# Nanobody design review: a Prolixibacteraceae cyclic nucleotide-binding domain-containing protein

The target is a cyclic nucleotide-binding domain-containing protein from Prolixibacteraceae.

Target sequence: MQRVRLILNRRFPFLGKNLLDEIEQHGLIQEVRVGDEILREGQTIKSFPLILEGSLRVVRTEKDGRELLLYLLNPGDVCSMALTCCMGQQQSNVNAIAEKDSLIVRIPVDLLDDWMMRFPEWKSFMMYAYRKRFDELLETIDAIAFLNLDERLERFFRSRFEATGEKLFHGKHQDIAYQLNTSREVVSRLLKKMEQRGMVKLSRNEVDFSALINAKA

Starting nanobody, numbered sequentially along the chain: QVQLVESGGGLVQAGDSLRLSCAASGRTSSNYAMGWFRQALGKEREFVAVINMNTGKTYYTDSVKGRFTISRDNAKNTVYLQMNSLKPEDTAVYYCARAEAYFDVFFVDYDNEKYWGQGTQVTVSS

Backbone model:
């Protein structure tokens, strides 16, 4: 009891006294050992875990028994996937397993709406948790788009050749970046790379992509 | 690297005031908090006061509310702790800390010494 309050004060000093009292009053304190399952796939979610010490891994189990790691929860993290499931009274689509010996507080999901209304610091913490997951999704989308941006840039030039018959693009790198929904810096870096490989020749406001069109792609 | 330098500690009598300062040097992130933590002999480091350096929002542990005031000077990357009506229970080493922040949420990394100053002793005699 006192140990948990000290850890809460140390880990989450932005939580006010009244909210800390609510967490102590309504939260279920649980020590878990490495390998313990905190949440099983198919289980109805009735509580929301807050990580005080240790780490949890969130996974999906494939039908052949393999684990697909989705993410890790460390002290101060909130699992946004679990929050979404909890609000909908859904069965869990994931397993949550202790990655190391951990200390958690399970918070009944029916308190979430009340605490959002009563405690601005809780609202800020929940919005941070959702924003963190959203930012991770944006980073994943950027990584996917960037990984195949070479292909998209090649398609851009091929499409212009098919439309005009010209093998010379007249325009700024920023114009290309706009059309590919990326930054000028990224386009410039990729065009320089392609030039080094002999696929294009760069001049002021021009890209000669004839080598790209003539090459077997 | 950010370096944190505390000053202003000392020996005072109960009821006296002290003002601590902590200057951060080096480049800072776009959203961060700074604050004060204290460690009395034989105890763990505890939260005292934090200010979000971007918004100016302040947080205090209950035992210091009304007596301590945290403030900032963003031009100097400096945070101050005005400690009034000091009690013997306030005796501790006071550490300045820097934390990454997102709006009103901040994260204290107790294990990474780069986010902490060297500490300054405050001793309040009865």
């Amino acid at each position: 009891m006192q140990r948990v309050r000290l850890i809460l004060n140390r880990r989450f000093p932005f939580l006010g006294k009244n909210l800390l009292d609510e967490i102590e009053q309504h939260g279920l304190i649980q020590e878990v050992r490495v390998g313990d399952e905190i949440l099983r796939e198919g289980q109805t979610i009735k509580s929301f875990p807050l990580i005080l010490e240790g780490s949890l891994r969130v996974v999906r189990t494939e039908k052949d028994g393999r684990e697909l790691l989705l993410y890790l929860l460390n002290p101060g993290d909130v699992c946004s996937m679990a929050l979404t499931c909890c609000m909908g009274q859904q069965q869990s689509n994931v397993n949550a397993i202790a990655e190391k010996d951990s200390l958690i507080v399970r918070i009944p999901v029916d308190l979430l709406d009340d605490w959002m209304m009563r405690f601005p610091e809780w609202k800020s913490f929940m919005m941070y948790a959702y924003r963190k997951r959203f930012d991770e999704l944006l980073e994943t989308i950027d990584a996917i788009a960037f990984l195949n941006l070479d292909e998209r840039l090649e398609r851009f030039f091929r499409s212009r050749f098919e439309a005009t018959g010209e093998k010379l693009f007249h325009g700024k790198h920023q114009d290309i970046a706009y059309q590919l929904n990326t930054s000028r810096e990224v386009v410039s870096r990729l065009l320089k790379k392609m030039e080094q490989r002999g696929m294009v020749k760069l001049s002021r406001n021009e890209v000669d992509f004839s080598a790209l069109i003539n090459a077997k792609a | 690297q950010v370096q944190l330098v505390e000053s202003g500690g000392g020996l005072v009598q109960a009821g006296d005031s002290l003002r601590l300062s902590c200057a951060a040097s080096g480049r800072t992130s776009s959203n961060y908090a700074m604050g004060w933590f204290r460690q009395a002999l034989g105890k763990e480091r505890e939260f005292v006061a934090v200010i979000n350096m971007n918004t100016g929002k302040t947080y205090y542990t209950d035992s210091v509310k009304g007596r301590f005031t945290i403030s900032r000077d963003n031009a100097k990357n400096t945070v101050y702790l005005q400690m009034n009506s000091l009690k013997p229970e306030d005796t501790a080493v006071y550490y300045c800390a820097r934390a990454e922040a997102y709006f009103d949420v901040f994260f204290v990394d107790y294990d990474n010494e780069k986010y902490w100053g060297q500490g300054t002793q405050v001793t309040v005699s009865s």

All structures and outcomes here are computed predictions, and none has been checked by experiment.

1. Y102->F, in the binder's CDR3, is predicted to strengthen binding. The tyrosine lies against target Y128 and R131, and the phenylalanine keeps both while also reaching S124 and M127. Binder E100 gains a hydrogen bond and packing with target Y128 and a salt bridge to R131, although binder V105 loses touch with Y128. Removing the hydroxyl may let the ring settle better along this helix. This design becomes the parent sequence.

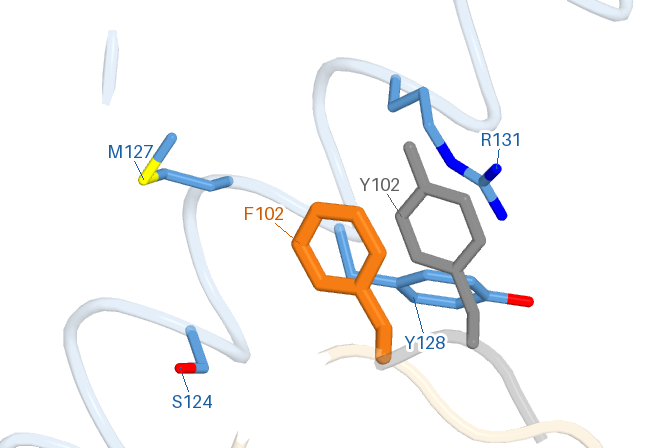
Binder Y102->F beside target S124, M127, Y128 and R131, with the old side chain in gray, the new one in orange and target residues in blue. Only one of the repeated predictions is pictured each time, with dashes for its possible hydrogen bonds; the text follows the consensus of the predictions, so the two can differ.

2. With Y59->S in CDR2, the modelled interaction gets much weaker. Binder Y59 rests against target F14, whereas serine makes no lasting contact. Binder F102 also loses its packing with target S124, and binder D104 loses its contact with target P120 and a backbone hydrogen bond to S124. Serine is probably too short and polar to cover the F14 ring, so Y59 stays.

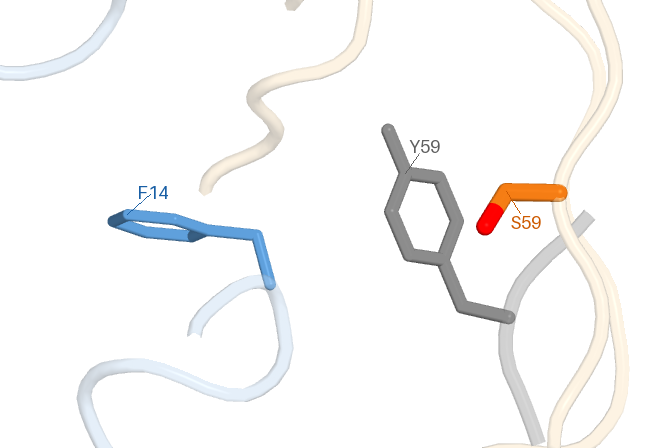
Binder Y59->S with target F14.

3. The design carrying Y110->F in CDR3 ranks far lower than the parent sequence. The ring still meets target R10, but without the hydroxyl it cannot hydrogen-bond to that residue's backbone. Binder E100 also loses its links to target Y128 and R131. New packing by binder V105, F107 and V108, against target Y128, F12 and P13 respectively, apparently fails to offset the lost polar contacts in this background. The parent sequence is unchanged.

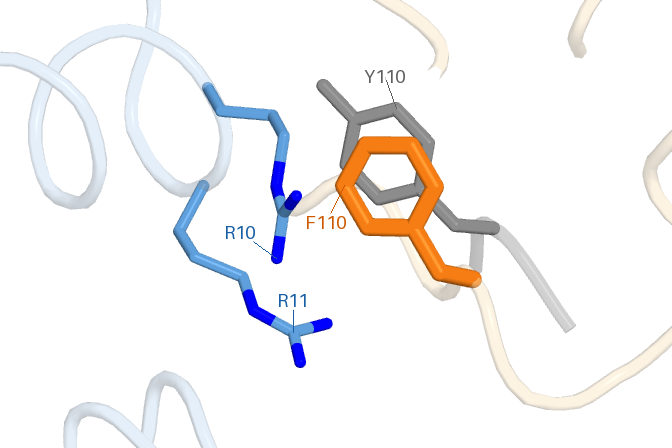
Binder Y110->F with target R10 and R11.

4. F107->G, also in CDR3, is predicted to be strongly deleterious. Binder F107 sits against the aromatic rings of target F125 and Y128, and with glycine there the nanobody cannot be placed reliably on the target. Deleting the side chain probably removes a hydrophobic anchor and may loosen the loop as well. The replacement is dropped.

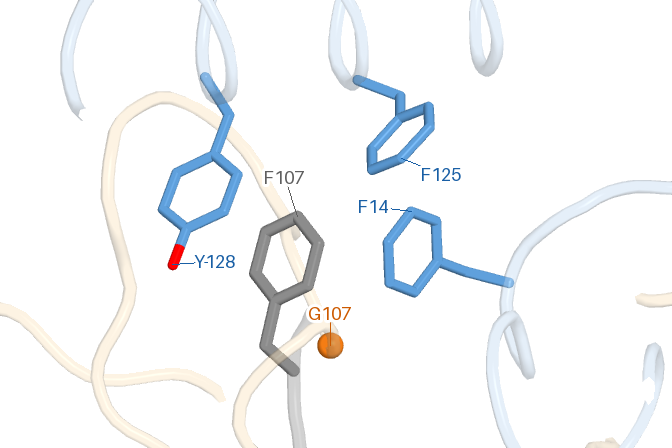
Binder F107->G with target F14, F125 and Y128.

5. Together, the CDR3 replacements F103->H, D104->S, F106->I and Y110->K are predicted to diminish binding sharply. In the parent sequence, binder F103 only grazes target S124, while binder D104 hydrogen-bonds to it and touches target P120 and E121. Binder F106 covers target P13 and F14, and binder Y110 holds target R10. The new design has no dependable bound arrangement. A lysine beside R10 could be repelled, but the effect cannot be assigned to any one replacement, and none is kept.

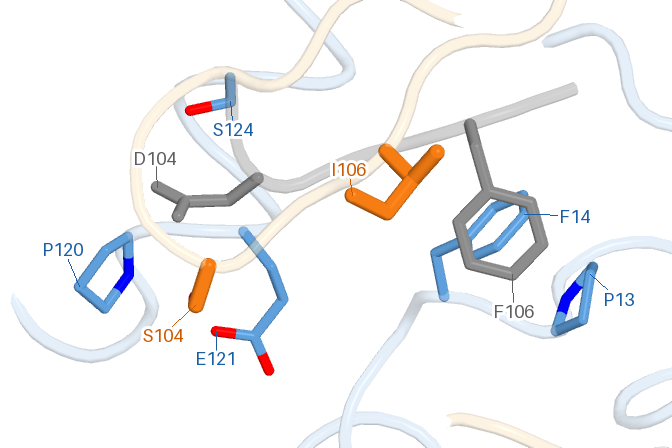
Binder D104->S and F106->I with target P13, F14, P120, E121 and S124.

6. Combining F106->V, F107->I, Y110->F and D111->E in CDR3 is predicted to boost binding. Binder V106 keeps target P13 but gives up F14, and binder I107 keeps target Y128 while exchanging F125 for F12. Binder F110 loses the hydrogen bond to the R10 backbone but lies against both target R10 and R11. Where D111 has no steady partner, binder E111 forms a salt bridge with target R11 and touches P75. Elsewhere, binder F47 gains target N9 and R10 and binder V50 gains target P13, while binder F102 and D104 shed some contacts around target P120 and S124. Closer engagement of the target's N9 to P13 stretch plausibly explains the gain. Y110->F, unfavorable alone in design 3, is either tolerated or outweighed here. All four replacements enter the parent sequence.

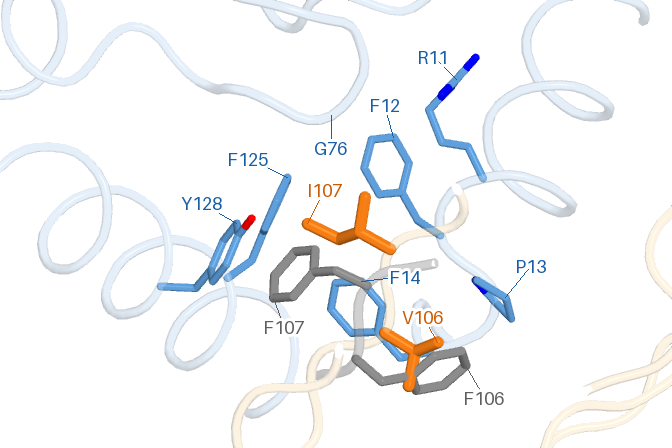
Binder F107->I and F106->V with target R11, F12, P13, F14, G76, F125 and Y128.

7. V106->M in CDR3 makes the modelled interaction much weaker. Valine sits against target P13, whereas methionine only brushes target R11, F12, P13 and F14. Size alone is an unlikely cause, since phenylalanine packs here in earlier designs. The flexible methionine chain may simply fail to settle on this loop. V106 is retained.

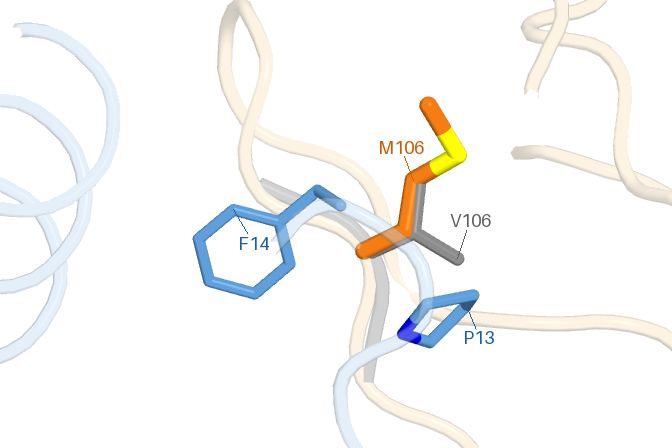
Binder V106->M with target P13 and F14.

8. E111->D, which restores the starting residue at this CDR3 position, is predicted to weaken binding. The salt bridge to target R11 and the contact with target P75 both disappear. Aspartate has the same charge but is one methylene shorter, so reach appears to be what matters. This isolates E111 as a contributor to design 6, and it stays.

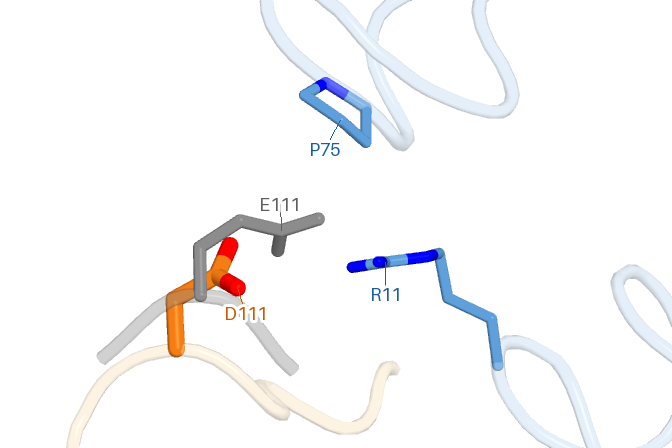
Binder E111->D with target R11 and P75.

9. With I107->W in CDR3, the design ranks far lower. Isoleucine fits against target F12 and Y128, but the tryptophan design yields no trustworthy complex. Both isoleucine and phenylalanine are accommodated at this position, which suggests that the larger indole exceeds the available space. The parent sequence keeps I107.

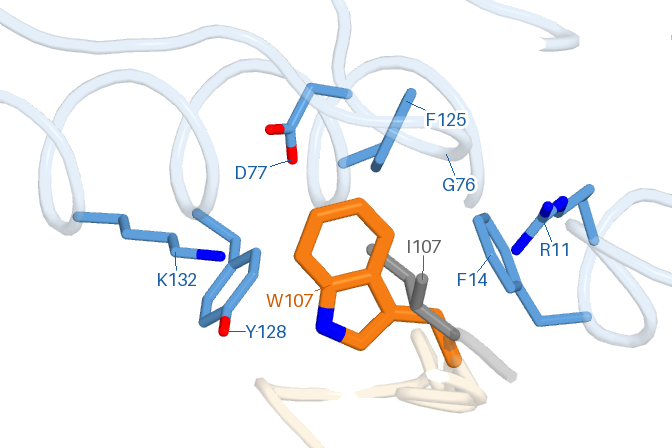
Binder I107->W with target R11, F14, G76, D77, F125, Y128 and K132.

10. A99->I, at the start of CDR3, is predicted to be beneficial. Neither alanine nor isoleucine makes steady contact with the target, and neighboring binder E100 loses its hydrogen bond and packing with target Y128. The contacts therefore do not explain the gain. A larger, branched side chain might support the loop from within, but that is conjecture. I99 joins the parent sequence.

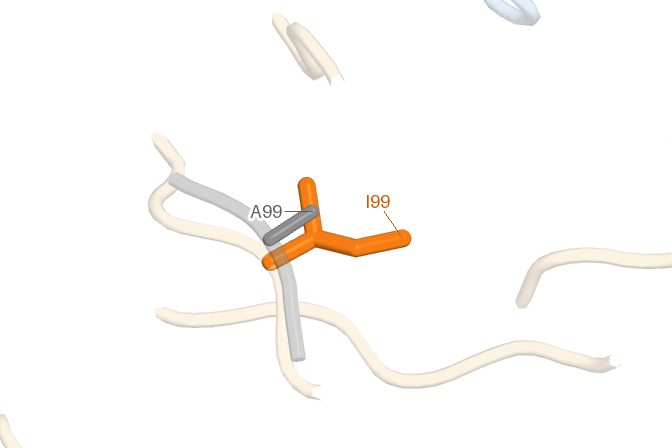
Binder A99->I, with no target residue near enough to be drawn.

11. I107->Y in CDR3 is predicted to weaken binding greatly. In the current parent sequence, isoleucine touches target F12, F125 and Y128; with tyrosine, no reliable binding mode emerges. Phenylalanine is accepted in earlier designs, so the added hydroxyl may be poorly suited to this hydrophobic site, although the surrounding loop has also changed since then. The replacement is not carried forward.

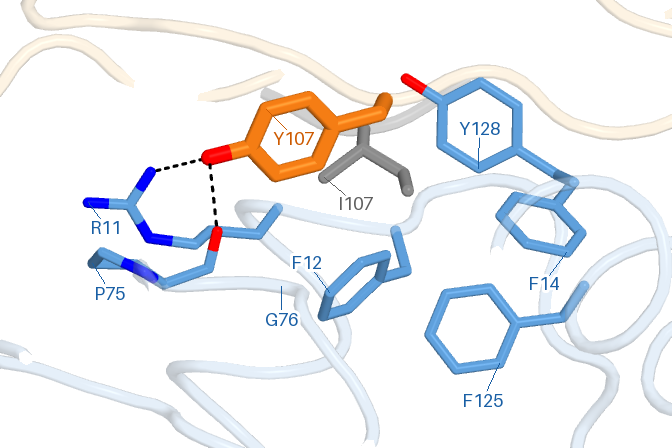
Binder I107->Y with target R11, F12, F14, P75, G76, F125 and Y128.

12. V50->T and Y59->H in CDR2, made with V105->Y and I107->R in CDR3, are predicted to be highly deleterious. In the parent sequence, binder V50 and Y59 meet target P13, with Y59 also on F14, while binder V105 and I107 between them cover target F12, F14, F125 and Y128. The new design cannot be positioned with confidence. Adding polarity, bulk and charge probably conflicts with this nonpolar surface, though the individual effects cannot be separated. The parent sequence stands.

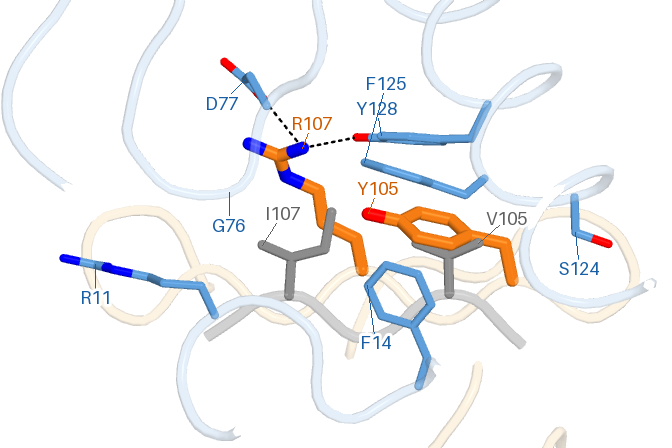
Binder I107->R and V105->Y with target R11, F14, G76, D77, S124, F125 and Y128.

13. The modelled interaction gets much weaker with D109->S in CDR3. Either residue makes only glancing contact with target R11, so direct contacts say little about why. Elsewhere, binder F47 loses target R10 and binder E111 loses target P75. The aspartate may help shape the loop or complement the nearby target arginines with its charge. D109 remains.

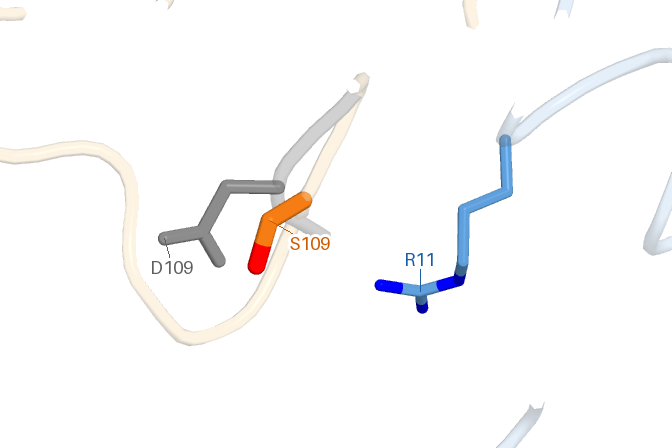
Binder D109->S with target R11.

14. A design combining Y59->T in CDR2 with D104->P, I107->S and V108->I in CDR3 ranks far lower. In the parent sequence, binder Y59 covers target P13 and F14, binder D104 hydrogen-bonds to target S124, and binder I107 meets the target's aromatic cluster. Binder V108 makes backbone hydrogen bonds with target R11 and rests against R11 and P13. No convincing complex is predicted after the replacements. Lost hydrophobic packing and a proline-constrained loop are both plausible causes, but neither is isolated, and the set is discarded.

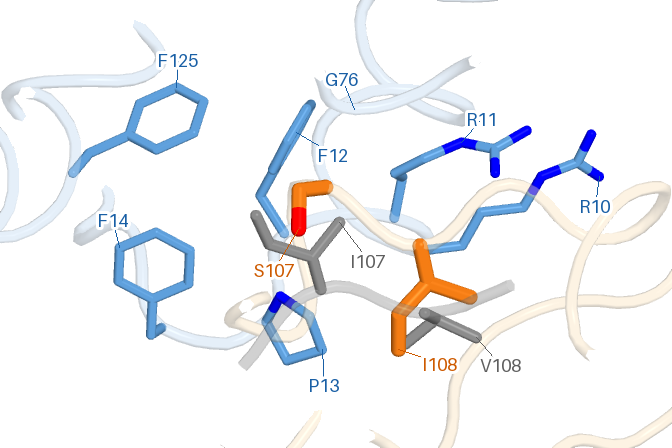
Binder I107->S and V108->I, laid onto the parent sequence's pose, with target R10, R11, F12, P13, F14, G76 and F125.

Design 10 is the best overall. It carries A99->I, Y102->F, F106->V, F107->I, Y110->F and D111->E, ranks far higher than the starting nanobody and has a confidently predicted interface.

Final sequence: QVQLVESGGGLVQAGDSLRLSCAASGRTSSNYAMGWFRQALGKEREFVAVINMNTGKTYYTDSVKGRFTISRDNAKNTVYLQMNSLKPEDTAVYYCARIEAFFDVVIVDFENEKYWGQGTQVTVSS

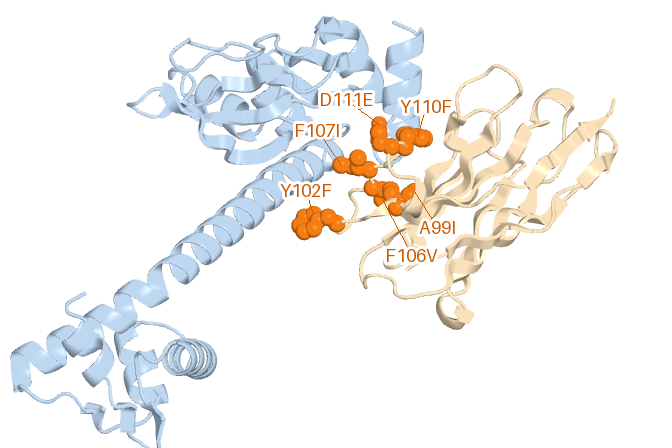
The whole final complex, with the target in pale blue, the binder in pale orange and the side chains that differ from the start as orange spheres.

The predictions favor a binder that covers target F12, P13, F14, F125 and Y128 with closely fitting hydrophobic side chains. Binder V105 and I107 supply these from CDR3, supported by F47, V50 and an aromatic ring at position 59. Along the target helix, phenylalanine is preferred to tyrosine at binder position 102, and binder D104 hydrogen-bonds to target S124. Target R10 and R11 pair with binder E44 and E111, where position 111 appears to need glutamate's reach, and they also engage binder F110 and the backbone at R45 and V108. Binder I99 and D109 are favored despite little or no direct contact.

The predictions disfavor glycine, tryptophan or tyrosine at binder position 107, methionine at 106, and serine at 59 or 109. Removing the hydroxyl at position 110 is accepted only alongside the other CDR3 replacements of design 6, so that group is best kept together.